# Reading a minibinder interface on a heavy metal transport/detoxification protein

The binder covers a surface running from a cysteine-bearing loop and helix to the end of a second helix and the loop beyond it. The target is a heavy metal transport/detoxification protein from Burkholderiaceae, possibly just one domain of it, and the binder is a helical protein of 93 residues. All structures and binding effects here come from evaluating computer models, not from measurements.

Target: MKTEFHVEGMSCQHCVAAVTNAVREHDDAANVQVDLEAGRIAVESTQAVDVLKAAIEDAGYTVKDVLRRASADAGAASGSSSGSVAR

Starting binder: GPEMFSSRNAERLRRRLLRRIKILQRAARRLIRRLRKDLDDPDIRDAFKFAAHLSRHLNRLERKLRRDPRSTNRRTVRQVRRVGRELEELARV

Modelled complex:
């Protein structure tokens, strides 16, 4: 499952490493992608969204919004099984 | 919650965490002052931004511990320890 978090307070490369390490303390196989310019963290993990959110907050960043991006954005709407968004 | 520790033990831990946070806040402030002298260097500027982040995080931890006894728990211990490690490593820049 892929979850995207909007966060405040990430303005440096050290921040990328810190948040990545914090997530990987809960799931060492997690794929973490950080977009510093957008203030976004995309996490692929088997951990619950609340666990990942808490990990990011424990690193000292404020989570403003949670955008669940499991492959569901591509086919989450019940009437759009056709997959209107490519992966 | 605070019932994970006895109320007497939780109070001792809380005071210890607050003392540790104060030490780390002073260290962060000293590091920020040092780094501020060379902000033209992008590596120093990056370290400065992270030190400022750690300082802000310590301030939030202090505020939480002072406001809410239930925040005296293993999670908060881990957060303070992480900041201490990150600050120590950053100071070697």
């Amino acid at each position: 499952m892929k979850t995207e978090f909007h966060v405040e307070g990430m303005s440096c490369q050290h921040c990328v490493a810190a948040v990545t390490n914090a997530v990987r303390e809960h799931d060492d196989a997690a794929n973490v992608q950080v977009d510093l310019e957008a203030g976004r963290i995309a996490v692929e993990s088997t951990q619950a969204v609340d666990v990942l959110k808490a990990a990011i907050e424990d690193a000292g960043y404020t989570v403003k919004d949670v955008l669940r991006r499991a492959s569901a954005d591509a086919g989450a709407a019940s009437g759009s099984s056709s997959g209107s968004v490519a992966r | 919650g605070p019932e994970m520790f006895s109320s007497r033990n939780a109070e001792r831990l809380r005071r210890r965490l607050l003392r540790r946070i104060k030490i780390l806040q002073r260290a962060a402030r000293r590091l920020i002052r040092r780094l501020r002298k060379d902000l033209d260097d992008p590596d120093i500027r990056d370290a400065f931004k992270f030190a400022a982040h750690l300082s802000r995080h310590l301030n939030r931890l202090e505020r939480k511990l002072r406001r809410d006894p239930r925040s005296t728990n293993r999670r908060t211990v881990r957060q303070v320890r992480r900041v201490g490690r990150e600050l120590e490593e950053l100071a070697r820049v």

Binder helix 2 lies across target S11 to A18 and target A59 to Y61. Binder helix 3 reaches target H14, A22, E25 and D58. Each candidate carries replacements in the binder and is compared with the baseline, the best design so far.

## Around the target's C12 and A59

Q: Up, down or flat: predicted binding after D46->H and R75->H?

A: Sharply down. In the baseline, D46 on helix 2 packs against target C12 and Q13 and hydrogen-bonds to the backbone of Q13 and H14, and to H14 itself. R75 on helix 3 forms a salt bridge with target D58. Histidine usually supplies neither charge, which may explain why the model cannot place this binder reliably.

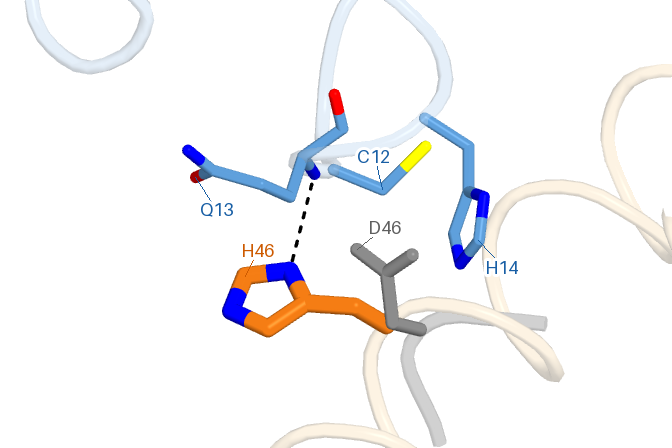
D46->H beside target C12, Q13 and H14, with the old side chain gray, the new one orange and target residues blue. Throughout, dashed lines are the polar contacts of just the one model drawn; the discussion ignores those that don't recur across predictions.

Q: Do H57->M and E86->H help the binder stick in the model?

A: No, predicted binding is worse. M57 rests on target A59 and G60 as the histidine does, while H86 on helix 3 settles against target A18, which the glutamate only grazes. These contacts do not explain the decline.

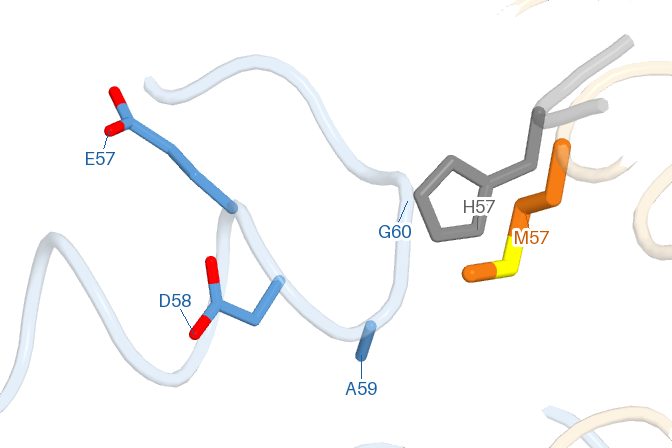
H57->M with target E57, D58, A59 and G60.

Q: Are D46->T and K49->A expected to make a weaker binder?

A: Yes, much weaker. T46 still meets target C12 but loses the aspartate's hydrogen bonds. One turn along helix 2, K49 lies against target S11 and C12, whereas alanine hardly reaches S11. Target Q13 and H14 sit at the start of a helix, where exposed backbone NH groups suit a carboxylate. Losing that match is a plausible cause, as is the lost lysine packing.

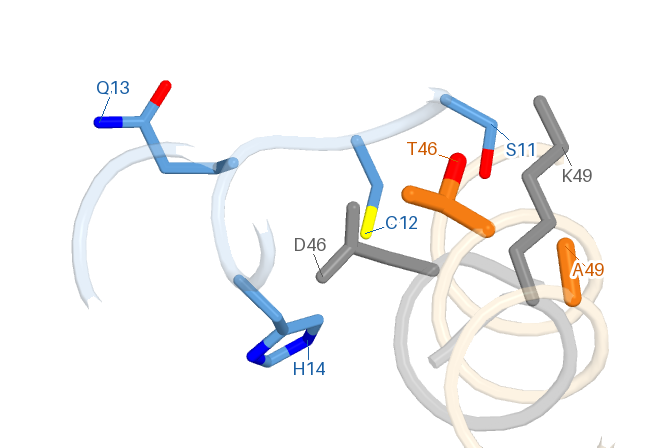
D46->T and K49->A with target S11, C12, Q13 and H14.

Q: Which way does predicted binding move after D46->E and Q79->N?

A: Down. E46 keeps the charge, the contact with target C12 and the bond to the Q13 backbone, but no longer bonds to H14. N79 on helix 3 stays against target D58 and adds a hydrogen bond to it. Glutamate's extra carbon may misalign the carboxylate, though the asparagine could also contribute.

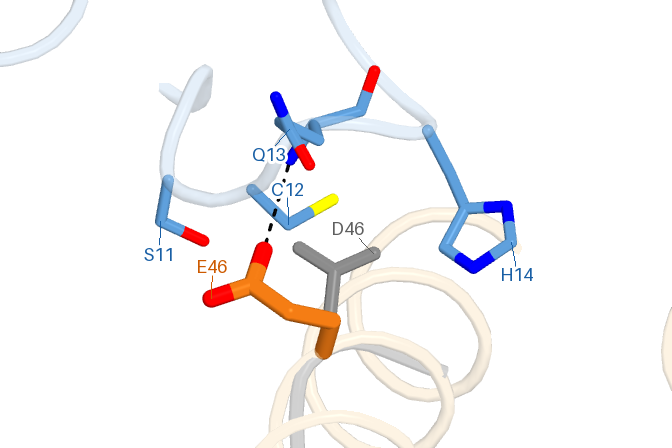
D46->E with target S11, C12, Q13 and H14.

Q: Would you expect better binding from H53->N and R75->K?

A: The prediction is far worse binding. H53 on helix 2 packs against target G60 and Y61, hydrogen-bonding to Y61 and the A59 backbone. Asparagine trades all this for a bond to the target G9 backbone, and binder H57 loses touch with target A59. K75 preserves both packing and salt bridge with target D58, so suspicion falls mainly on the missing histidine ring.

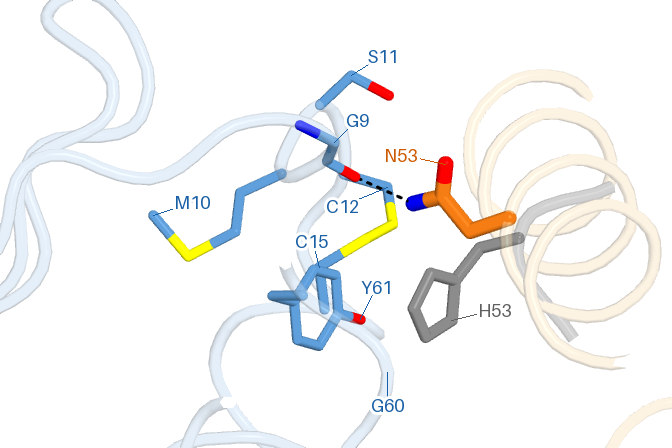
H53->N with target residues including G9, C12, G60 and Y61.

Q: Do K49->R and F50->M weaken predicted binding?

A: Yes. R49 keeps target S11 but gives up C12. F50 on helix 2 covers target C12, H14, C15 and A18, and methionine no longer reaches A18. A broad, rigid ring probably covers this patch better than a flexible chain, but either replacement could be responsible.

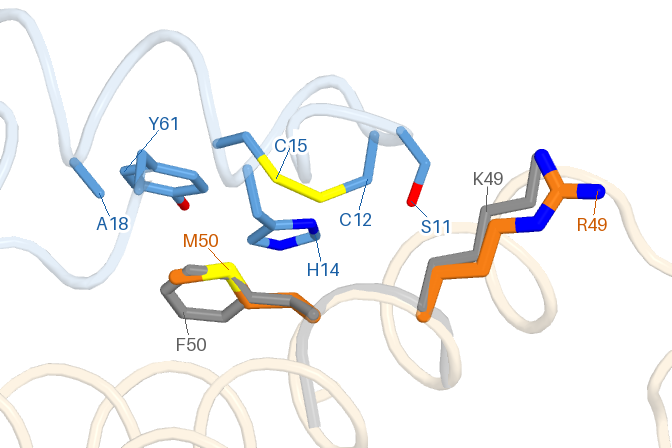
F50->M and K49->R with target S11, C12, H14, C15, A18 and Y61.

## Around the target's D58, E25 and G60

Q: Does modelled binding rise, fall or hold after R75->K and R82->I?

A: It falls. K75 keeps the salt bridge to target D58, this time without the packing. R82 on helix 3 lies on target A22 and pairs with E25, while isoleucine merely brushes D58. Binder H57 again leaves target A59, as in the other candidate with K75, hinting that the lysine may alter how the binder sits.

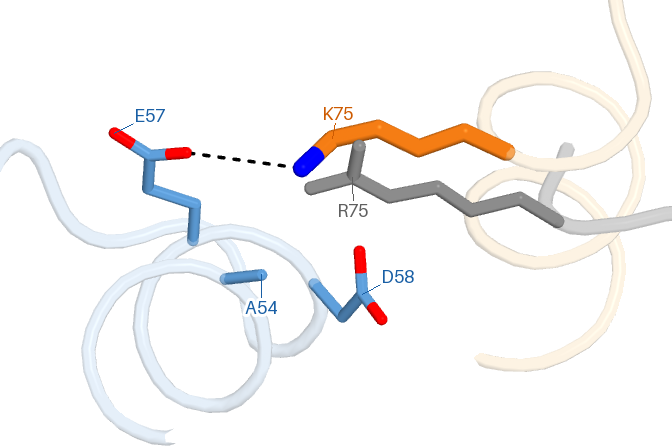
R75->K with target A54, E57 and D58.

Q: Do I44->T and Q79->V give a better predicted hold on the target?

A: Yes, predicted binding improves, and this candidate becomes the baseline. Position 44 on helix 2 has no lasting target contact with either residue. V79 packs against target D58, as glutamine does. A compact nonpolar side chain may fit there more economically, but the contacts show no clear reason, and neither replacement can be credited alone.

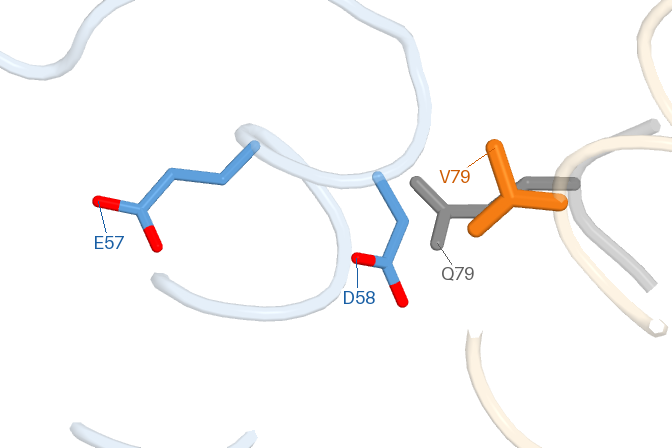
Q79->V with target E57 and D58.

Q: Is the binder predicted to be weaker with R60->L and R75->I?

A: Yes, weaker. R60 on helix 2 hydrogen-bonds to the target G60 backbone, a bond that leucine's side chain cannot make, and L60 loses contact. I75 forfeits the salt bridge and only skims target D58. Binder R82 also slips off target A22. Both sites seem to suit a long side chain with a polar tip.

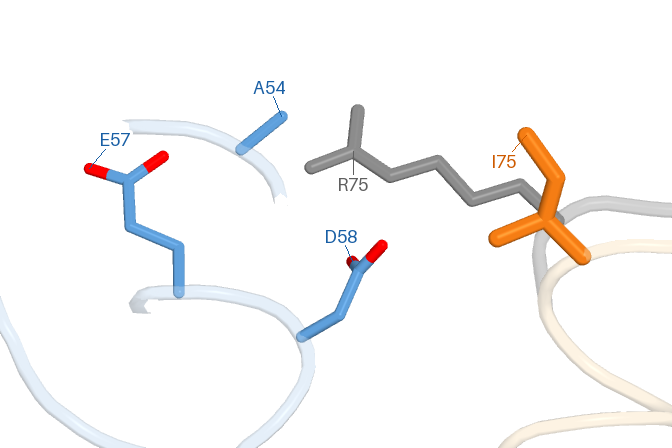
R75->I with target A54, E57 and D58.

Q: Up, down or flat in the model: H53->W with R75->H?

A: Far down in predicted binding, with no dependable placement of the binder. Tryptophan may be too bulky for the histidine's place against target G60 and Y61, and H75 is unlikely to reproduce the salt bridge to target D58. With no trustworthy structure, both explanations remain guesses.

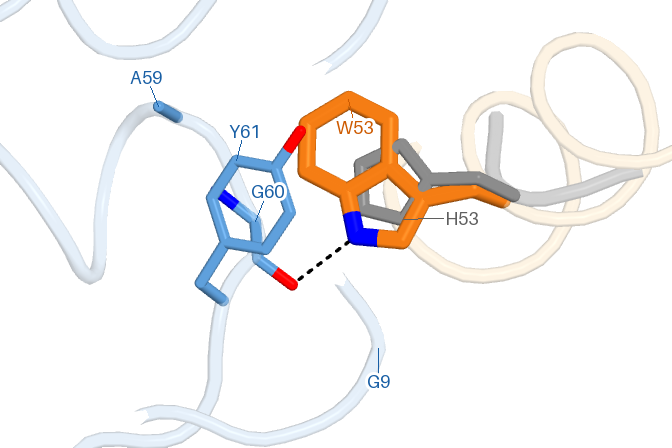
H53->W with target G9, A59, G60 and Y61.

Q: Do L35->F and R82->V improve the computed binding?

A: Yes, and both are carried into the new baseline. Position 35 on helix 1 stays clear of the target before and after. V82 gives up the salt bridge to target E25 and only just reaches that residue. These contacts do not account for the gain. Phenylalanine might improve packing within the binder, but that is conjecture.

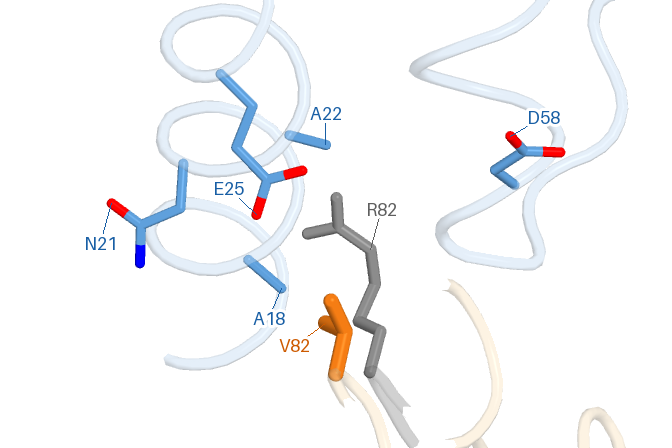
R82->V with target A18, N21, A22, E25 and D58.

## Around the target's S11 to A18, and outside the interface

Q: Do K49->L and E86->Q reduce the expected binding?

A: No, predicted binding is about the same, and the baseline stays. L49 keeps target C12 but loses S11, while Q86 grazes target A18 just as glutamate does. Binder H57 gains a hydrogen bond to the target G60 backbone. Position 49 may need contact with C12 more than it needs a charge, since the poorer candidates with alanine and arginine both lack that contact.

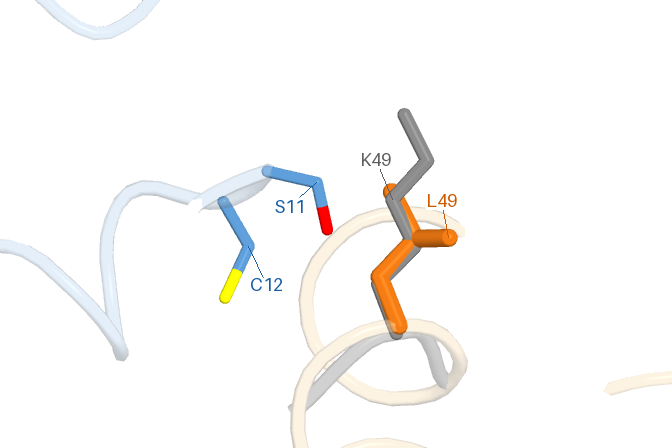
K49->L with target S11 and C12.

Q: Where does predicted binding go after D46->N and R60->Q?

A: Steeply down, and the model finds no convincing arrangement for the complex. Asparagine has nearly aspartate's shape but lacks the charge that suits the backbone of target Q13 and H14. Glutamine is shorter than arginine and may fall short of the target G60 backbone. Either loss could matter.

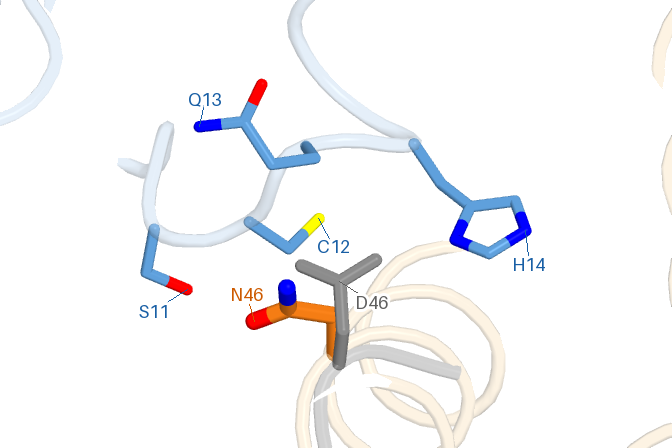
D46->N with target S11, C12, Q13 and H14, the variant laid onto the earlier design's pose.

Q: Do G1->S and S6->P make the modelled binder stick better?

A: No, predicted binding stays roughly where it is, so neither is kept. Both lie in the binder's N-terminal loop and make no sustained target contact in either form. That probably explains why even a backbone-restricting proline is tolerated.

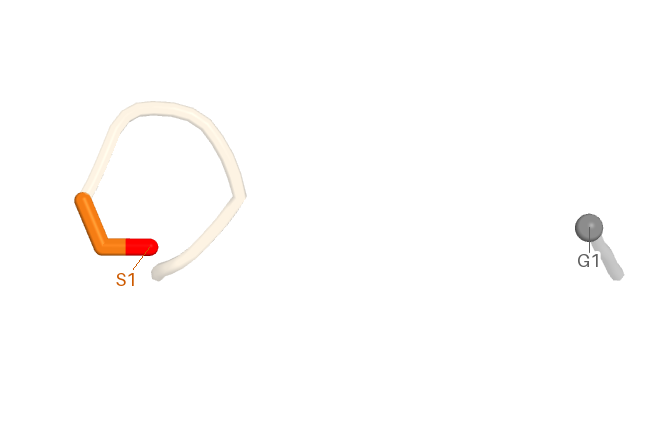
G1->S, with the old binder laid onto the new pose and no target residue close enough to draw.

## Around the target's E25 and Y61

Q: Do D43->E and V82->R make a weaker binder in the prediction?

A: No, predicted binding is essentially unchanged, and the baseline stands. Position 43 on helix 2 remains out of steady contact with the target. Restoring R82 restores the salt bridge to target E25 without evident benefit. This suggests that the bridge is dispensable, and that valine itself may not explain the earlier gain.

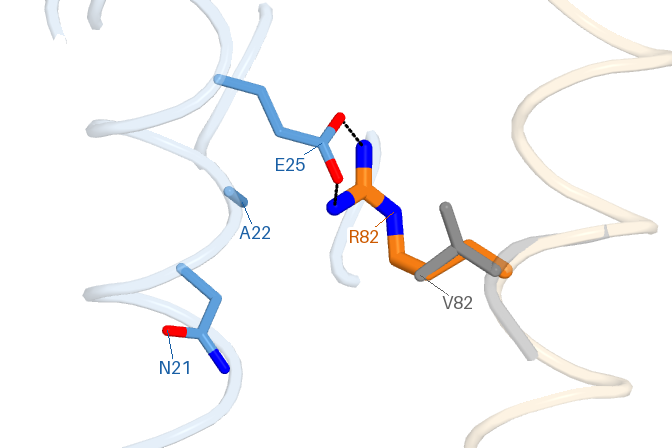
V82->R with target N21, A22 and E25.

Q: Higher, lower or level: predicted binding after H53->Y and V82->N?

A: Much lower, and the binder's position becomes uncertain. Tyrosine is longer than histidine and puts its polar group elsewhere, so it may be unable to bond to target Y61 and the A59 backbone together. V82 has little contact to lose, which makes position 53 the likelier cause, although it is not tested alone.

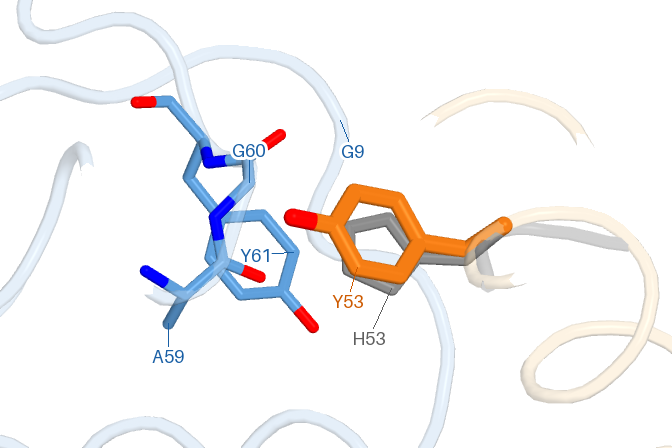
H53->Y with target G9, A59, G60 and Y61, the variant laid onto the earlier design's pose.

## What this target asks of a binder

The best design carries L35->F, I44->T, Q79->V and R82->V. It is predicted to bind better than the starting binder, and its interface is modelled with confidence.

Final binder: GPEMFSSRNAERLRRRLLRRIKILQRAARRLIRRFRKDLDDPDTRDAFKFAAHLSRHLNRLERKLRRDPRSTNRRTVRVVRVVGRELEELARV

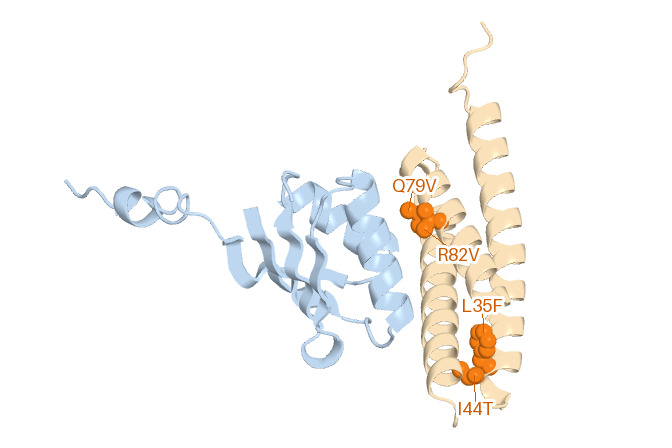
The whole final complex, with the target pale blue, the binder pale orange and side chains that differ from the start as orange spheres.

Because replacements come in pairs, lessons about single positions are inferences. The predictions most strongly favor keeping binder D46, a short carboxylate against target Q13 and H14, and binder H53, a compact hydrogen-bonding ring against target A59, G60 and Y61. Every candidate that replaces either fares worse.

Around these, the predictions favor F50's aromatic ring over the target's cysteine patch, and lysine or leucine at binder position 49 against target C12. Binder H57 and R60 hold the target backbone from D58 to G60, while binder L90 rests on target H14.

At target D58, the favored arrangement is binder R75 for the salt bridge with V79 packed alongside. Target E25 pairs with binder R78 in the final model, and binder position 82 accepts valine or arginine. The predictions argue against neutralizing or lengthening D46, resizing H53, or shortening the arginines at binder positions 60 and 75.